The target is BtuF from Psychrobacter, the B12-binding component of a vitamin B12 ABC transporter. Its site consists mostly of loops, with exposed aromatic side chains bordered by charged and polar ones.

Target sequence, possibly a single domain: MLTACHQPITAQKDAQVGNTDNANINIVSPDWGNAATLTAMGYPPIATGDVRVWDRWVGTPELPTSIIDLGIRYQPNAELVAQLPVDLVIDNFFYEHARNLYGDVPSESVMFAAKGDTATWADYTEPTRQLGQLIDEPALAESYITKKSDRYQTGK

Starting minibinder, 89 residues: MDEIIEKEFKEIKKRKPEVSLKSLIFIADMMEEDVKDYSSKVKDKEKLKLIKELIKRAKKLAKEKTKDSQLRIIVILILVMRLIQKILQ

Co-folded model of the target and the binder:
């Protein structure tokens, strides 16, 4: 312990330089549109619903192994939710009726759905930018949008 | 149930939600599979039957392809979610 009398601060400091800009708030997103997009942005929620069938209906991205399964996404487990350190709920229009489960935790609505018969790029980028603003990480949203746009242009 | 749907339809129409028919059909398909997955745990078989009938009604409305029918689908799917909440508590 000679170098850092009370800890390897220098080694911890070096290791943490790459991690210090991603101190995430604890988000719950019961719906999969928000959960999948947040995860793909590198800002995963701490919990989402119906993880058991994620591979069937969502598939990509993979959820982190730390993800907490709320149970039925329409009716999150109330006892479990009461124990979660939730800072923000991000859901959509269909889930508003279940918001009372979170008590006084702020809730915000973001909808990932095509508005018309043909999906547009804006149907995806607009809600993605909303997520970036809500988590105070607009650059993550823009970086993700750019990365996804480049894949479409090159992967045709 | 029709009276409830009509009351909620008038309210949802004021909100002017924008969700494509394709997205609504996808949501209905997911709900149908969820109901199959949970049906053995449900004691209230009459509410379970109502939920299944409402999902079928939503899919039938999808064939009309009108703005009003899309709004009624939204109402029905929200009602299904509320009924699922009640039978699984």
């Amino acid at each position: 312990m000679l170098t850092a009398c009370h800890q390897p601060i220098t080694a911890q400091k070096d290791a943490q330089v790459g991690n210090t800009d991603n101190a995430n708030i604890n988000i719950v997103s019961p719906d999969w549109g928000n959960a999948a997009t947040l995860t793909a942005m590198g800002y995963p929620p701490i919990a989402t619903g119906d993880v058991r069938v994620w591979d069937r209906w969502v598939g990509t991205p993979e959820l982190p192994t730390s993800i907490i399964d709320l149970g039925i996404r329409y009716q999150p487990n109330a006892e479990l939710v009461a124990q979660l350190p939730v800072d923000l709920v991000i859901d959509n229009f269909f889930y508003e009726h279940a918001r009372n489960l979170y008590g006084d935790v702020p809730s915000e609505s973001v909808m990932f759905a095509a508005k018309g018969d043909t999906a547009t790029w804006a149907d995806y980028t607009e809600p993605t930018r909303q997520l970036g603003q809500l988590i105070d990480e607009p650059a993550l949203a823009e970086s993700y949008i750019t990365k996804k746009s480049d894949r479409y242009q090159t992967g045709k | 149930m029709d009276e409830i749907i009509e009351k909620e339809f008038k309210e949802i129409k004021k909100r002017k939600p924008e969700v494509s028919l394709k997205s609504l059909i996808f949501i209905a398909d997911m709900m149908e599979e969820d109901v199959k997955d949970y049906s053995s745990k449900v004691k209230d078989k009459e509410k379970l039957k109502l939920i299944k009938e409402l999902i079928k009604r939503a899919k039938k409305l999808a064939k009309e392809k009108t703005k009003d029918s899309q709004l009624r689908i939204i109402v029905i799917l929200i009602l299904v979610m509320r009924l699922i909440q009640k039978i699984l508590q």

The binder's fourth helix lies against target Y74, F93, F94 and H97, its second helix reaches target W57 and R73, and a loop runs alongside target A114. Every structure and binding effect described here is predicted by computation rather than measured. Each round mutates the baseline, meaning the best binder so far.

## Round 1

Is binding better after Q to L at position 85, or not? It is predicted to be far worse. Glutamine hydrogen-bonds to target Q75 and touches target H97. Leucine only rests against Q75, suggesting that it suits this polar edge poorly.

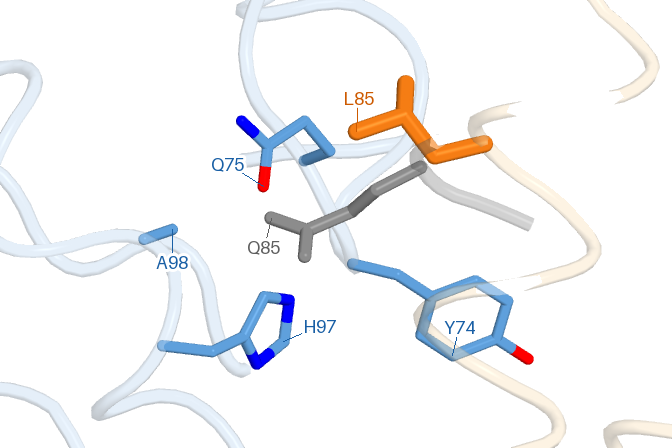
Q to L at position 85, with the old side chain gray, the new one orange, and target Y74, Q75, H97 and A98 blue. In every panel, a dashed line is a polar contact in that particular model; the text follows the consensus of the predictions, so the two can differ.

## Round 2

True or false: I to L at position 12 would outperform the baseline. False, the two are predicted to tie, so isoleucine stays. Neither side chain at this first-helix position steadily contacts the target.

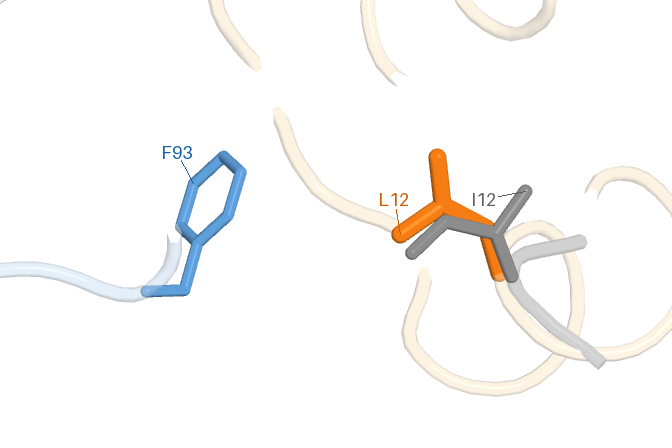
I to L at position 12, with target F93.

## Round 3

What's the likely effect of M to N at position 81 with Q to L at position 85? Likely a large loss in binding. Methionine lies against target Y74, F94, Y95 and H97, whereas asparagine keeps Y74 and hydrogen-bonds to the F94 backbone. Leucine already hurts alone, so asparagine's share is unclear.

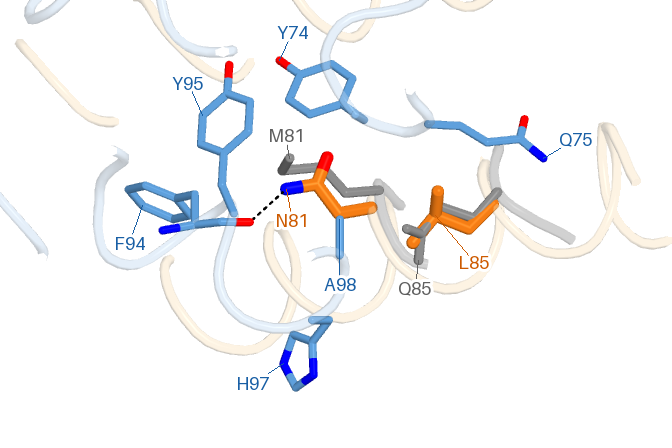
M to N at position 81 and Q to L at position 85, with target Y74, Q75 and F94.

## Round 4

Should I expect R to L at position 15 and V to P at position 19 to boost binding? No, expect a steep decline. In the loop, proline adds contacts with target F93 and A113, but leucine removes the first helix's salt bridge to target E96. The lost charge pair may matter, as may proline's rigid backbone.

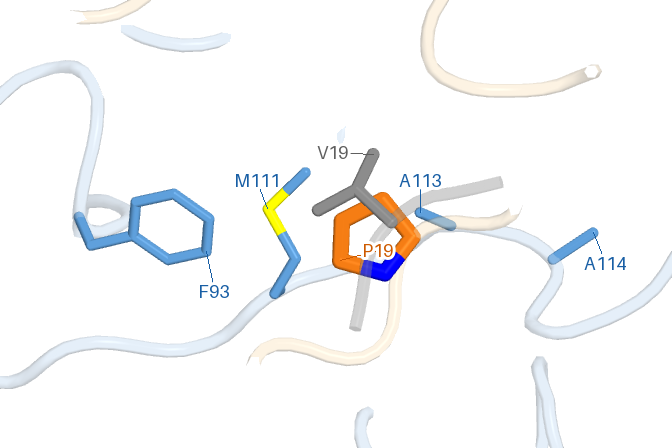
V to P at position 19, with target F93, M111 and A113.

## Round 5

Following M to R at position 81 and Q to S at position 85, how does the binder compare with the baseline? Its predicted binding is worse. Arginine and serine hydrogen-bond to the target backbone at F94 and Y74 respectively, but both positions lose touch with target H97.

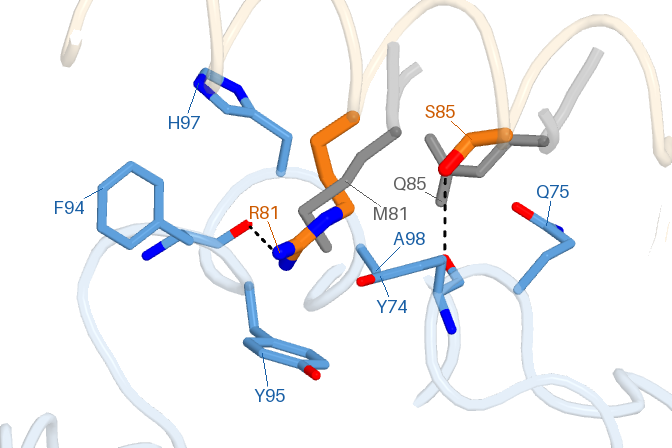
M to R at position 81 and Q to S at position 85, with target Y74, F94 and H97.

## Round 6

What does M to H at position 81 do to binding? It enhances predicted binding and enters the baseline. Histidine meets the same target residues as methionine: Y74, F94, Y95 and H97. Its polar ring may suit these aromatic neighbours, though the contacts alone don't explain the gain.

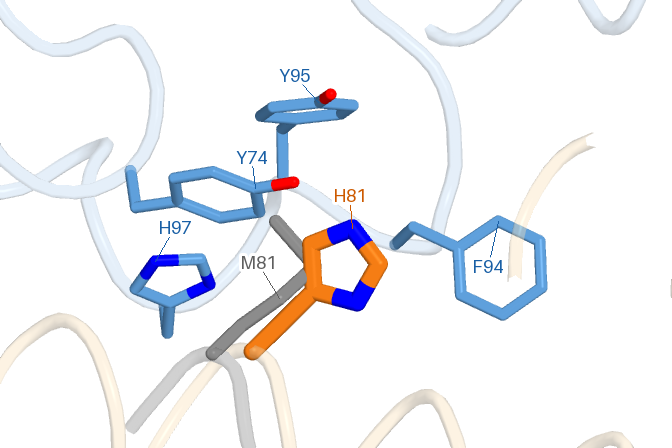
M to H at position 81, with target Y74, F94, Y95 and H97.

## Round 7

Is binding better after L to W at position 24 and Y to D at position 38? No, it is computed to be far worse, and the binder cannot be placed reliably. Both mutations lie in the second helix. Tyrosine hydrogen-bonds to target D50 and covers target I72 and Y74, whereas aspartate could repel D50. Tryptophan might also crowd a spot where leucine only grazes target F94.

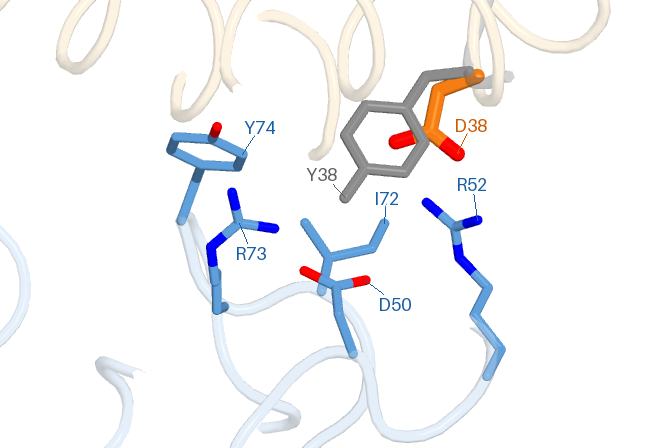
Y to D at position 38, overlaid on the earlier design's pose, with target D50, I72 and Y74.

## Round 8

True or false: combining R to N at position 15, M to K at position 30, Y to L at position 38 and H to T at position 81 would beat the baseline. False, it is predicted to fall far short. Positions 15 and 38 lose all steady contact, including the salt bridge to target E96. Lysine loses target W32, and threonine retains only target Y74. No single loss can take the blame.

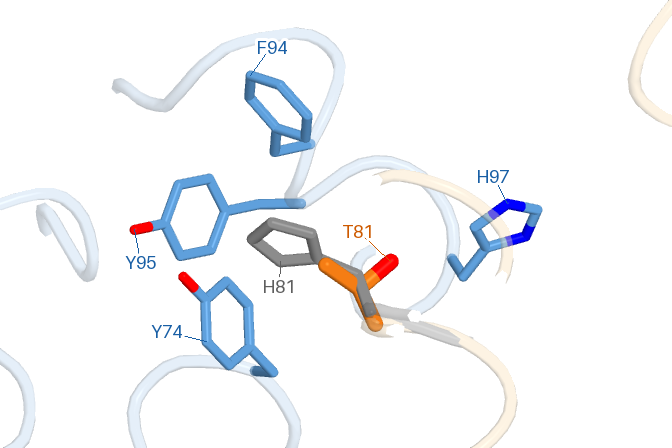
H to T at position 81, with target Y74, F94, Y95 and H97.

## Round 9

What's the likely effect of I to M at position 12 and M to Q at position 30? Likely a gain in binding, and both carry forward. Position 12 still makes no steady contact, while glutamine keeps target W57 but loses target W32. Elsewhere, binder S23 gains a hydrogen bond to the target A114 backbone, and binder Q85 gains one to target H97, so the benefit may be indirect.

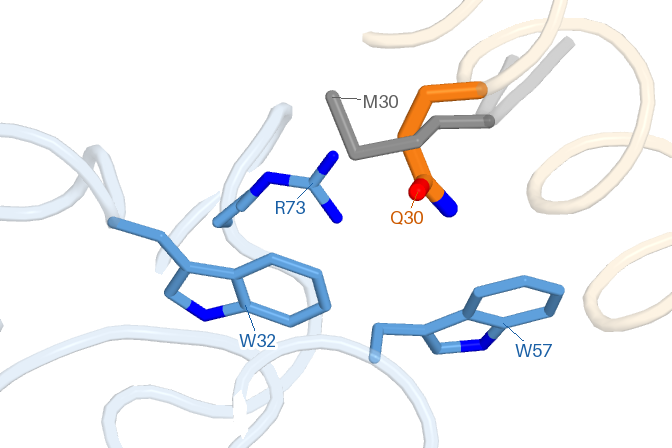
M to Q at position 30, with target W32, W57 and R73.

## Round 10

Should I expect a boost from F to R at position 26, I to M at position 27, I to V at position 78 and Q to A at position 85? Yes, a boost is likely, and all four join the baseline. Arginine has no steady partner, and methionine and valine preserve contact with target F94. Alanine gives up glutamine's hydrogen bonds but still touches target Q75. These contacts leave the gain unexplained.

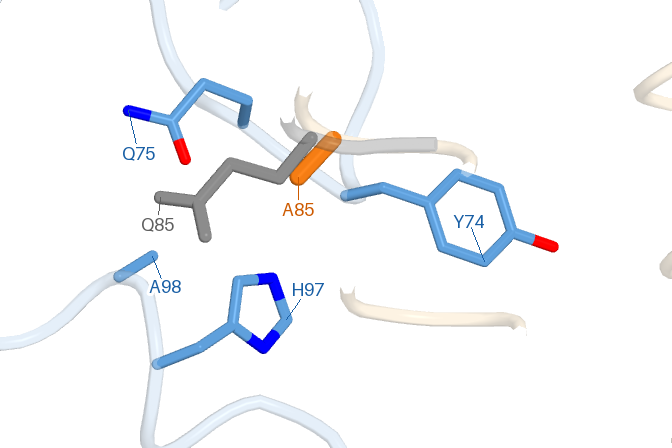
Q to A at position 85, with target Q75, H97 and A98.

## Round 11

Following E to Q at position 18 and H to L at position 81, how does the binder compare? Its modelled binding is far worse than the baseline's. Neutral glutamine loses the loop's salt bridge to target K115, and leucine loses histidine's contact with target Y95. Either could contribute.

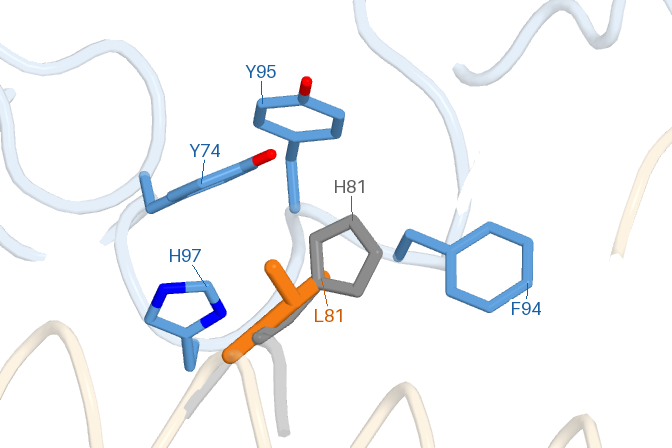
H to L at position 81, with target Y74, F94 and Y95.

## Round 12

What does A to N at position 85 do to binding? It impairs predicted binding. Alanine simply touches target Q75, while asparagine hydrogen-bonds to it and to the target Y74 backbone. Those bonds may not repay the cost of stripping water from the amide.

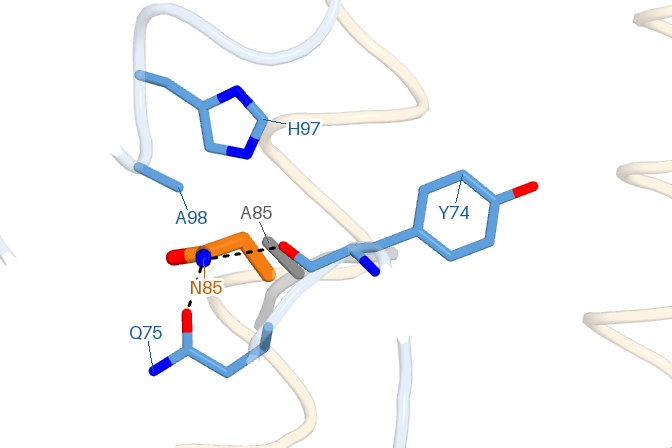
A to N at position 85, with target Y74, Q75 and H97.

## Round 13

Is binding better after L to R at position 24 and I to A at position 74, or not? It is predicted to be much worse. On the fourth helix, alanine loses isoleucine's contacts with target F93 and F94, probably leaving a hydrophobic gap. Arginine, like leucine, hardly reaches F94, though its charge could carry a separate cost.

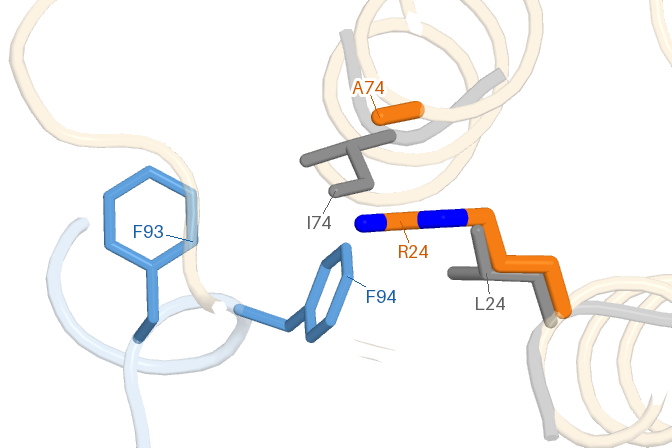
I to A at position 74 and L to R at position 24, with target F93 and F94.

## Round 14

True or false: E to D at position 18 with I to N at position 87 would outperform the baseline. False, a tie is expected, and neither is kept. Aspartate still touches target K115 without the salt bridge, suggesting that the bridge is dispensable. Position 87 has no steady target contact either way.

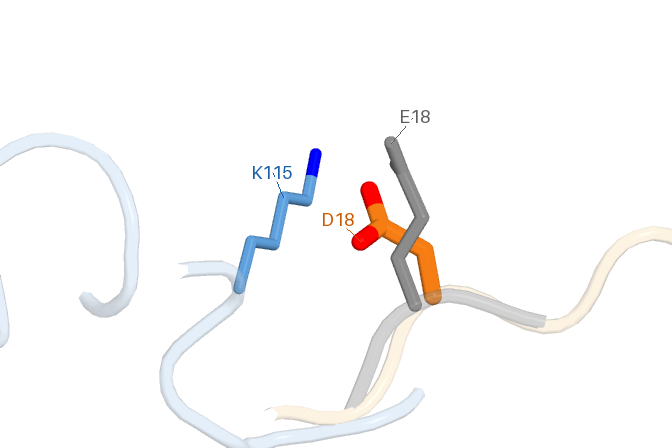
E to D at position 18, with target K115.

## Round 15

What's the likely effect of M to I at position 12, M to I at position 27, H to M at position 81 and A to Q at position 85? Likely a large loss in binding. All four restore starting residues. Positions 27 and 81 keep their partners, position 12 gains target F93, and position 85 shifts from target Q75 to H97. Undoing round 6 plausibly contributes, but the contacts reveal little.

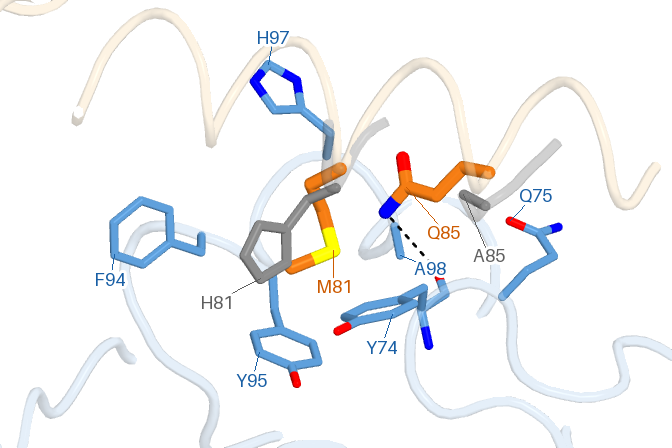
H to M at position 81 and A to Q at position 85, with target Y74, Q75, F94 and H97.

## Round 16

Should I expect Q to L at position 70 and H to W at position 81 to boost binding? No, expect a decline. Neither residue at position 70 steadily meets the target. Tryptophan keeps histidine's aromatic partners and hydrogen-bonds to the target F94 backbone, but binder M31 loses target Y74 and binder A85 loses target Q75. The larger ring may shift the fit.

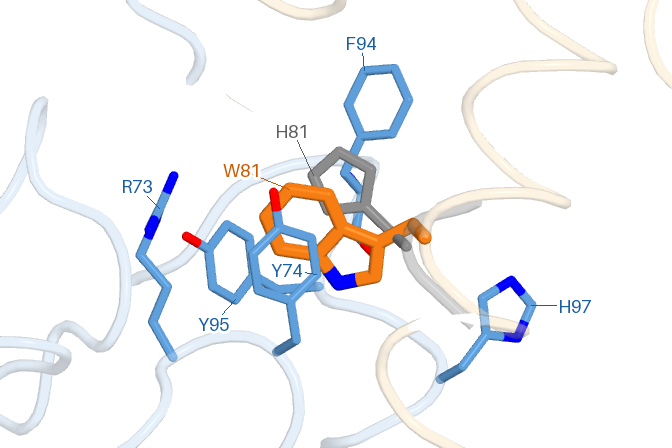
H to W at position 81, with target Y74, F94 and Y95.

## Round 17

Following H to S at position 81, how does the binder compare with the baseline? It is predicted to bind comparably, so histidine stays. Serine keeps target Y74 but no longer nestles against target F94 and Y95. Its hydrogen bond to the F94 backbone, plus a new F94 contact from binder L77, may compensate.

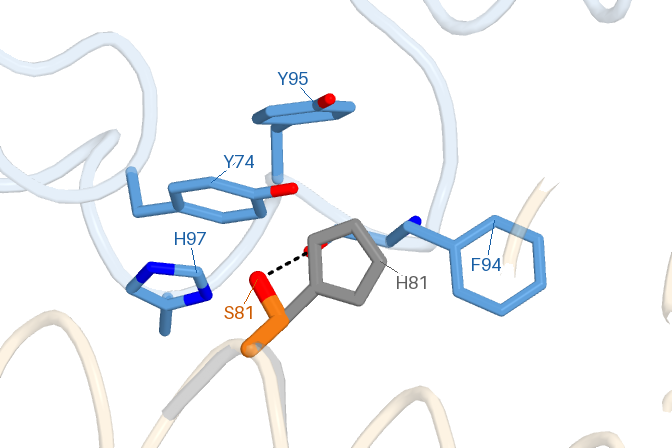
H to S at position 81, with target Y74, F94 and Y95.

## What the target wants

The best design comes from round 10 and is predicted to bind far better than the start. It carries the new residues M12, R26, M27, Q30, V78, H81 and A85.

Final sequence: MDEIIEKEFKEMKKRKPEVSLKSLIRMADQMEEDVKDYSSKVKDKEKLKLIKELIKRAKKLAKEKTKDSQLRIIVILVLVHRLIAKILQ

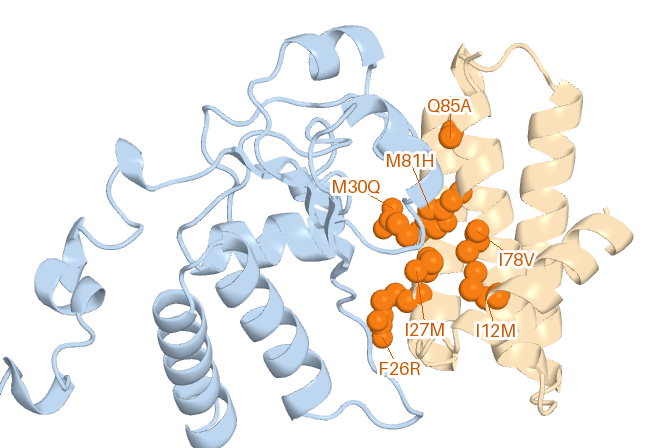
The final complex, with the target pale blue, the binder pale orange, and side chains that differ from the start as orange spheres.

The predictions favor hydrophobic side chains at binder positions 27, 74 and 78, covering the target's F93 and F94 patch. Beside target Y74, they favor histidine at position 81, with serine comparable. Alanine suffices at position 85, where extra hydrogen bonds do not guarantee a gain.

Around this core, the favored design pairs binder R15, D34 and D37 with target E96, R73 and R52. Binder Y38 hydrogen-bonds to target D50, binder S20 and S23 hold the target A114 backbone, and an acidic residue at position 18 faces target K115. None of these is tested alone.

The predictions argue against leucine or asparagine at position 85. Less certainly, since the mutations come in combination, they also discourage shrinking binder I74, replacing binder R15 or Y38, and placing leucine or tryptophan at position 81.